Interviewer: The target is a CFEM domain-containing protein from Sordariaceae, with this sequence: MKSLLTLLTLAAGLVAAQDLSEIPACAQPCIVDAVSSATTCSLSDYKCWCTAENEPAIVQAGTACVVANCGTDVAVNEVLPAVETFCEEVNAS

The starting nanobody is: EVQLVESGGGLVQPGGSLRLSCAASGFTFRFFLMYWVRQAPGKGLEWVSEISASDGSTKYADSVEGRFTISRDNAKNTLYLQMNSLRPEDTAVYYCAKTSYPDGGLDTDNFSRGQGTLVTVSS

Predicted starting complex, target first:
């Protein structure tokens, strides 16, 4: 009986880790660092990241890192739209 | 498909006031540091003011500080410039602008800007 509950918790953990997977991998450490430097949010609280106050602050704080790690074209054409979509999904849930 | 559309210009007497607006589309406005720049007749572009996306902090050229106020409404994708105590030397085409990078980046040669709105300060 207890093995079924253990499997559910492992699956939930794996799904939660993949929420950032829609954002290009080169940008993901930049975003995590920007959350820590620009906000008081915990690193698991995506609703906190995506508030009207925090989202622009994270983007501003992470820009230099994302450009350095991803290059200009990926940063502007892939990362920014992915962040916008990520927060739209977070706020809709 | 970046679009910036300035409005609110016109003819005003010295000492008067105008409020400029800039409607933005085709990019995520709330992420970008935004600028007002101007071009007087026969002159190059002059930086006037900027406003941060992150905390709303503002900067002004010495020539306009204390008279002009930049502001933004991220919900309406709109940038504003309140111009008070206008002088003849403020006569110019005013443009709202952004660089390619949200933080204002180092690429100052690649501003996106609108077609501008003419402000004429004359008695």
């Amino acid at each position: 009986m207890k093995s079924l509950l253990t499997l559910l918790t492992l699956a939930a953990g794996l799904v939660a880790a993949q929420d950032l997977s829609e954002i290009p991998a080169c940008a993901q450490p930049c975003i995590v660092d920007a959350v820590s430097s620009a906000t008081t949010c915990s690193l698991s609280d995506y609703k906190c990241w995506c508030t009207a106050e925090n989202e622009p602050a994270i983007v501003q704080a992470g820009t230099a890192c994302v450009v350095a790690n991803c290059g200009t074209d990926v940063a502007v054409n892939e990362v920014l739209p992915a962040v916008e979509t990520f927060c739209e999904e977070v706020n809709a849930s | 498909e970046v679009q910036l559309v300035e409005s609110g210009g016109g003819l005003v007497q010295p000492g008067g006031s105008l409020r400029l607006s800039c409607a933005a589309s085709g990019f995520t406005f709330r992420f970008f540091l935004m600028y007002w720049v101007r071009q007087a007749p026969g002159k190059g572009l002059e930086w006037v003011s900027e406003i941060s996306a992150s905390d709303g902090s503002t900067k002004y050229a010495d020539s306009v500080e204390g008279r002009f106020t930049i502001s933004r409404d991220n919900a309406k994708n709109t940038l504003y410039l309140q111009m008070n105590s206008l002088r003849p030397e403020d006569t110019a085409v005013y443009y709202c602008a952004k660089t390619s990078y949200p933080d204002g980046g180092l690429d100052t040669d690649n501003f996106s800007r609108g077609q501008g709105t003419l402000v004429t300060v004359s008695s």

Designer: All the structures and binding effects here are predicted by computation, and none is measured in a laboratory.

Interviewer: Numbering each chain sequentially, the first step is P102A in the binder's CDR3 loop. What happens?

Designer: It scores below the starting design, which remains the parent, the design each edit is made on and compared with. Alanine removes the ring that lets proline restrain the backbone, so the loop may become floppier. Neither version is placed reliably on the target, though, so contacts cannot explain the drop.

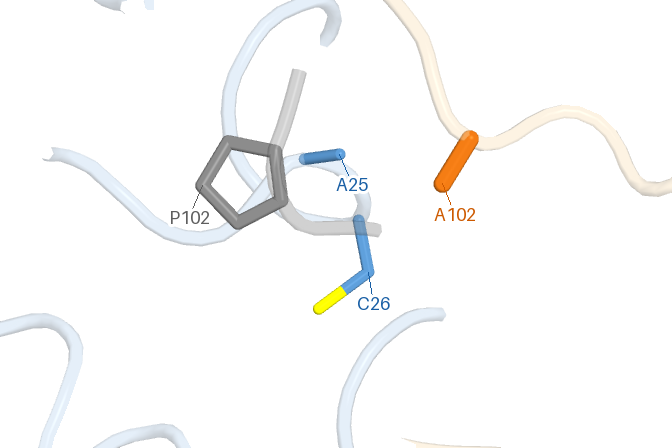
P102A near target A25 and C26, with the old binder laid onto the new pose, the old side chain gray, the new one orange and target residues blue. The close-ups each come from a single predicted structure, whose polar contacts are dashed; some don't hold up in repeat predictions, and the text doesn't count them.

Interviewer: What about T28S, in CDR1?

Designer: Predicted binding is weaker, and threonine stays. Serine keeps the hydroxyl but lacks the methyl group, which might matter for local shape or packing. That is only a guess, since the model is unsure where either design sits.

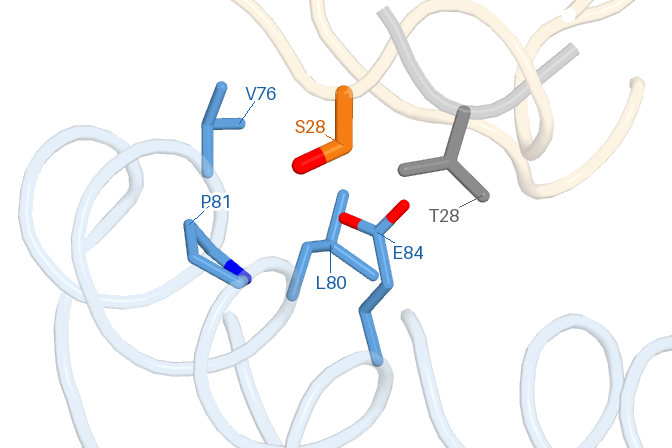
T28S with target V76, L80, P81 and E84.

Interviewer: Back in CDR3, how does S100L fare?

Designer: It is far more likely to bind, by the model, and becomes the parent. With serine the complex has no dependable arrangement, whereas now it settles into one, with leucine resting against V76 on a target helix. Replacing a small polar side chain with a larger hydrophobic one plausibly suits that valine and helps seat the loop.

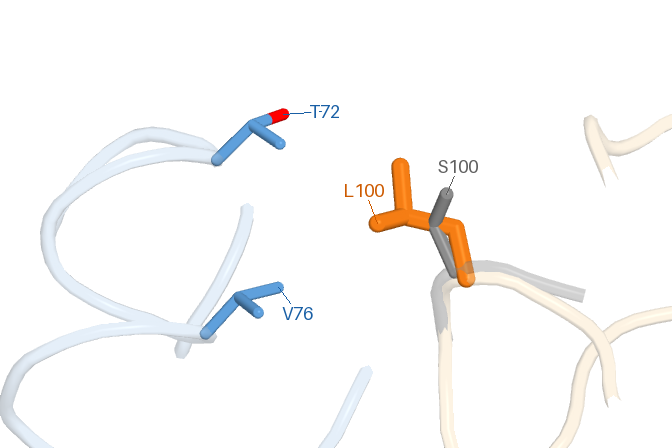
S100L beside target T72 and V76.

Interviewer: On that parent, what does P102M do?

Designer: Predicted binding is much weaker, so the edit is dropped. The parent's proline lies against target V59 and L80, and its backbone hydrogen-bonds to target Q60. With methionine, the placement becomes uncertain. Methionine is hydrophobic too, which suggests that proline's compact shape or rigidity matters more than greasiness alone.

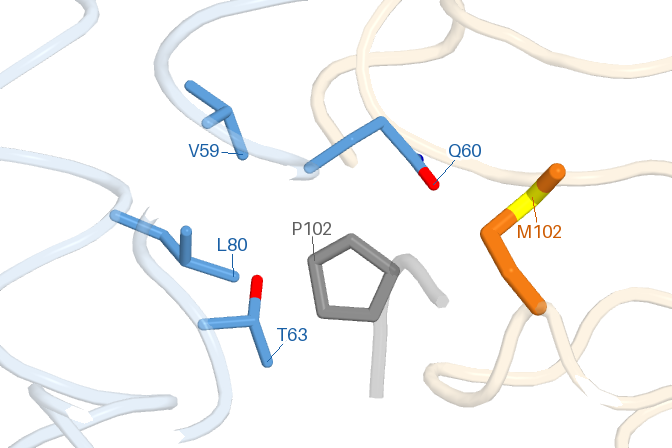
P102M laid onto the parent's pose, with target V59, Q60, T63 and L80.

Interviewer: And T28H, in CDR1?

Designer: That scores far below the parent. Threonine sits against target E84 and forms a hydrogen bond with it, while the histidine variant has no trustworthy position on the target. Histidine can also make hydrogen bonds, but its larger ring may not fit the geometry that a short hydroxyl-bearing side chain satisfies.

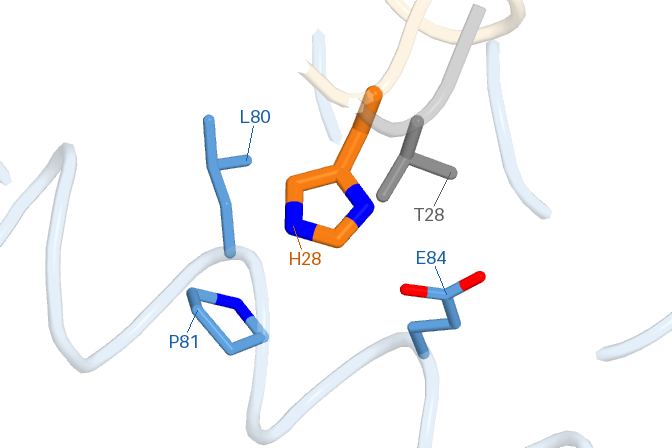
T28H alongside target L80, P81 and E84.

Interviewer: The next step is Y101S, in CDR3. How does it compare?

Designer: By the model, it is much less likely to bind. The tyrosine spans target T63, V67, T72 and V76, and hydrogen-bonds to T72. With serine, the model no longer settles on a docking arrangement. Serine has a hydroxyl, but presumably lacks both the reach for that bond and the surface to cover these threonines and valines.

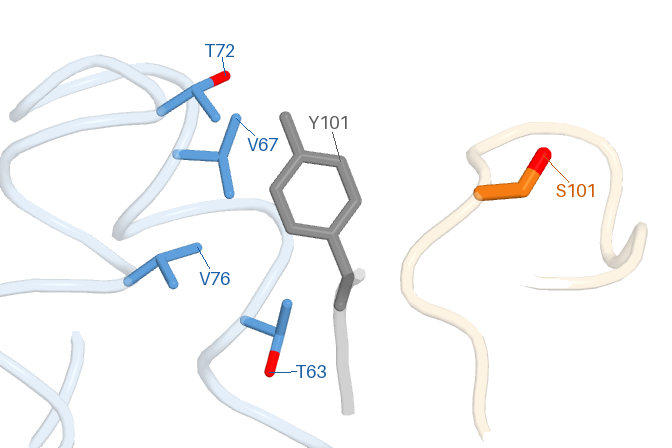
Y101S laid onto the parent's pose, with target T63, V67, T72 and V76.

Interviewer: What comes of T28Y?

Designer: Much weaker predicted binding. Tyrosine touches target L80, P81 and E84, but the hydrogen bond to E84 is gone. Nearby, binder F31 also loses its contacts with target V83 and E84. The bulky ring seems to find its own packing at a neighbor's expense, so touching more of the target at one position can be a poor trade.

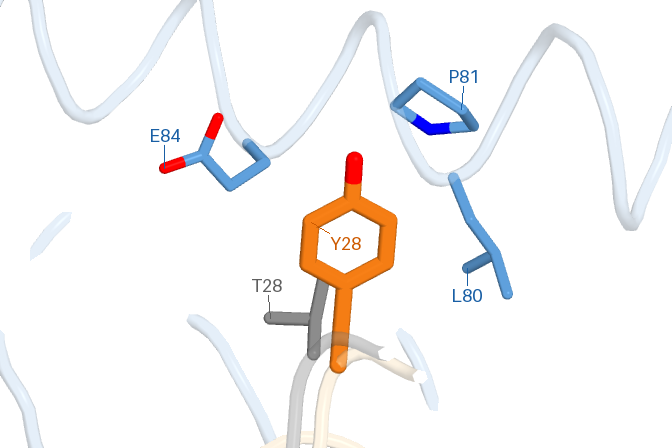
T28Y with target L80, P81 and E84.

Interviewer: How about an aromatic ring in CDR3, with P102F?

Designer: The variant scores far below the parent. Proline's fit against target V59 and L80 and its backbone bond to Q60 give way to an uncertain complex. Phenylalanine may be too large, but small alanine also scores lower on the starting design, so losing proline's backbone constraint is the more consistent reading.

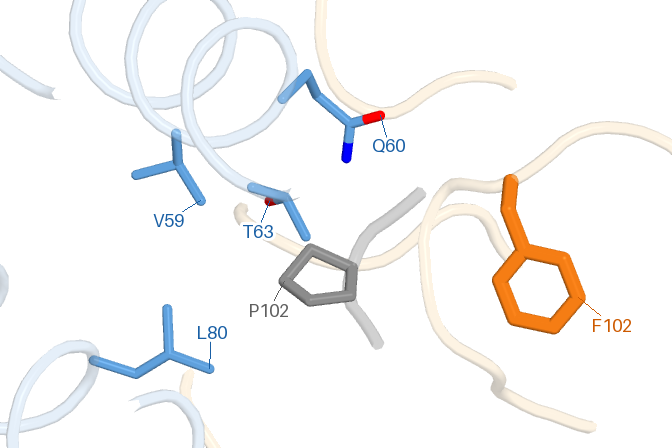
P102F laid onto the parent's pose, with target V59, Q60, T63 and L80.

Interviewer: One residue along, what does D103G do?

Designer: It makes predicted binding far weaker. Aspartate leans on target T63, and the glycine variant cannot be placed with any assurance. Glycine removes the side chain and also frees the backbone. Either could unsettle CDR3, and this step does not separate the two.

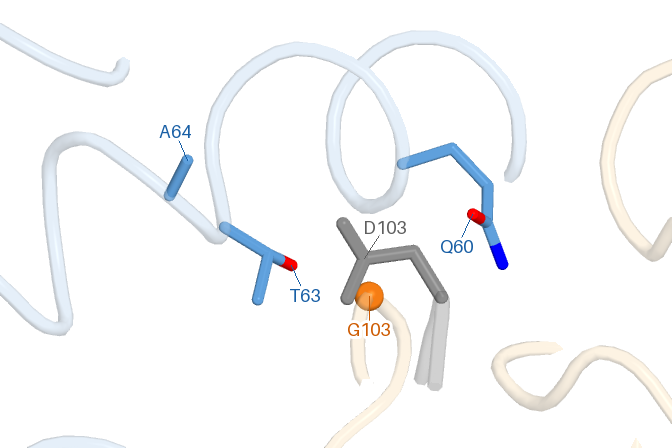
D103G near target Q60, T63 and A64.

Interviewer: What happens with L33N, in CDR1?

Designer: Predicted binding is stronger, and the edit joins S100L in the parent. Leucine only grazes target Q60, and asparagine does the same, while binder D103 gains a contact with Q60. A polar amide may be a better neighbor for glutamine than leucine is, although such a small change in contacts explains the gain only in part.

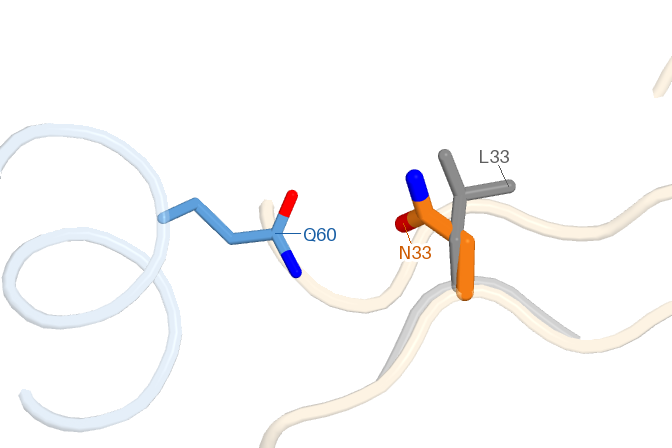
L33N beside target Q60.

Interviewer: And L100Y, in CDR3?

Designer: It scores about level with the parent, so leucine is kept. In this parent, leucine only brushes target T72 and V76. Tyrosine meets both more fully, but binder D103 loses its contact with target Q60. Those changes may offset each other, and the position appears to accept either of these sizeable, largely hydrophobic side chains.

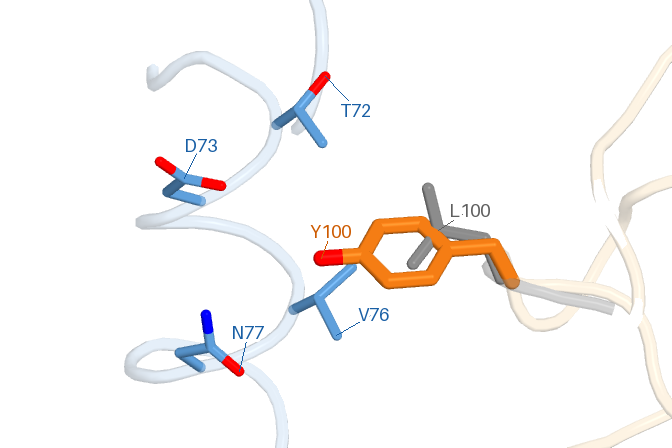
L100Y with target T72, D73, V76 and N77.

Interviewer: How does the polar edit P102N fare?

Designer: The model makes it far less likely to bind. Where proline meets target V59, Q60 and L80, asparagine leaves the binder without a well-defined placement. Small, flexible, aromatic and polar replacements all score below their parents, which points to proline's particular ring and backbone shape.

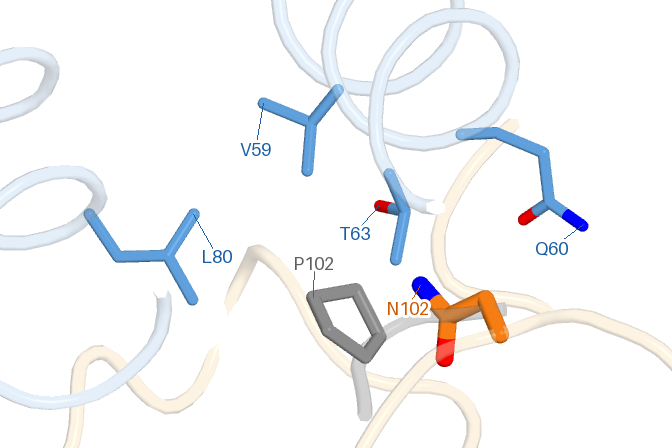
P102N among target V59, Q60, T63 and L80.

Interviewer: What about asparagine in CDR1, with T28N?

Designer: Predicted binding is weaker, and the parent is unchanged. Asparagine preserves the hydrogen bond to target E84 but loses threonine's close fit against it. Binder R30 gains a salt bridge with E84, while binder F31 loses contact with target V83. A hydrogen bond alone seems insufficient here, and threonine's small, branched shape probably counts too.

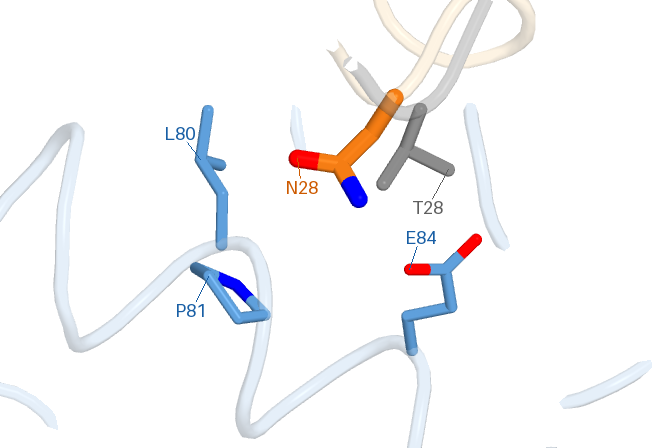
T28N near target L80, P81 and E84.

Interviewer: Moving to CDR2, what does S54F do?

Designer: It scores above the parent and is carried forward. Serine contacts target A57 and Q60, and phenylalanine keeps both while reaching A38. The ring probably gains by covering the small nonpolar side chains of those helical alanines. The improvement comes even though binder Y101 loses contact with target T63, and binder D103 with target Q60.

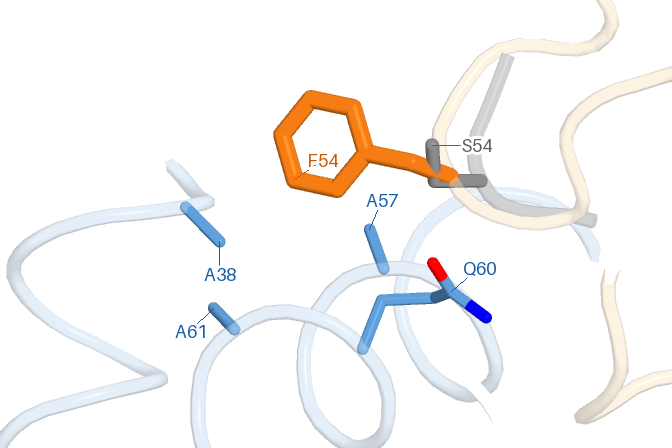
S54F with target A38, A57, Q60 and A61.

Interviewer: And its neighbor, with A53N?

Designer: Predicted binding is much weaker, so alanine stays. Alanine nestles against target Q60. Asparagine hydrogen-bonds to Q60 and to the backbone of target P56, which it also presses against, and binder Y101 regains target T63. However, binder F31 loses its backbone bond to Q60 and its contact with target L80, and binder F54 comes away from target A38. The larger side chain apparently shifts the interface at a cost its new bonds cannot repay.

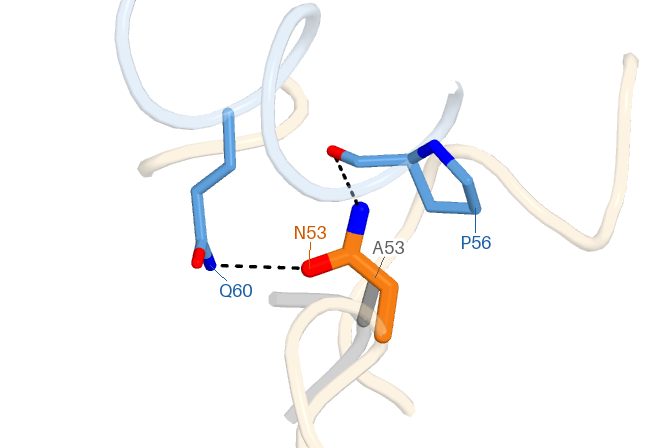
A53N beside target P56 and Q60.

Interviewer: How does Y101N compare, in CDR3?

Designer: It falls far below the parent in score. Tyrosine covers target V67, T72 and V76 and hydrogen-bonds to T72, whereas the asparagine variant has no reliable docking position. As with serine, a short polar side chain seems unable to replace the ring's reach and nonpolar surface.

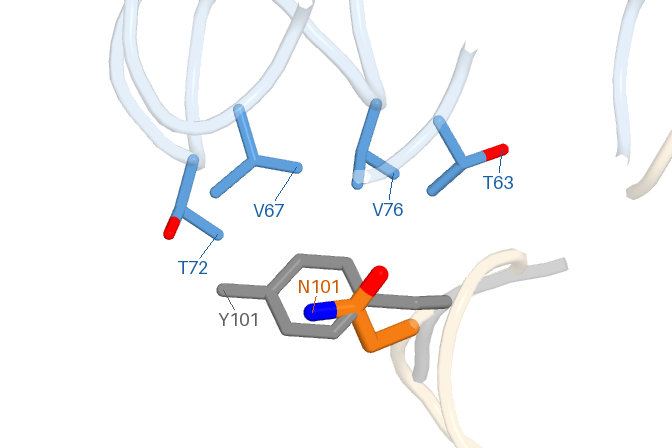
Y101N laid onto the parent's pose, with target T63, V67, T72 and V76.

Interviewer: Which design comes out best overall?

Designer: The one carrying L33N, S54F and S100L, which has far stronger predicted binding than the start and a confidently modelled interface. Its sequence is: EVQLVESGGGLVQPGGSLRLSCAASGFTFRFFNMYWVRQAPGKGLEWVSEISAFDGSTKYADSVEGRFTISRDNAKNTLYLQMNSLRPEDTAVYYCAKTLYPDGGLDTDNFSRGQGTLVTVSS

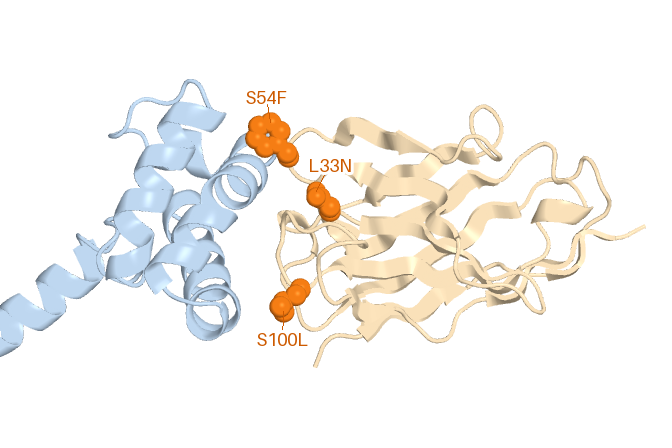
The whole final complex, with the target pale blue, the binder pale orange and the side chains that differ from the start as orange spheres.

Interviewer: So what does this target want from a binder?

Designer: The predictions favor nonpolar cover for its helical surface, with a few well-placed polar bonds. In CDR3, that means tyrosine at 101 across target V67, T72 and V76, proline at 102 against target V59 and L80, and aspartate rather than glycine at 103, beside target T63. Position 100 favors leucine over serine, with tyrosine about as good. Leucine is not among the main final contacts, so it may act by seating the loop.

In CDR1, they favor threonine at 28 for target E84, and asparagine at 33, which hydrogen-bonds to target Q60 in the final model. Binder F31 spreads over target E55, V59, L80, V83 and E84, binder F32 meets L80, and binder R30 forms a salt bridge with E55, though no edit tests those three. In CDR2, they favor small alanine at 53 against target Q60, and an aromatic ring at 54 reaching target A38.

The changes to avoid, by the model, are replacing P102 or T28, shortening Y101, putting glycine at 103, and adding bulk at 28 or 53, where new contacts can come at the expense of F31.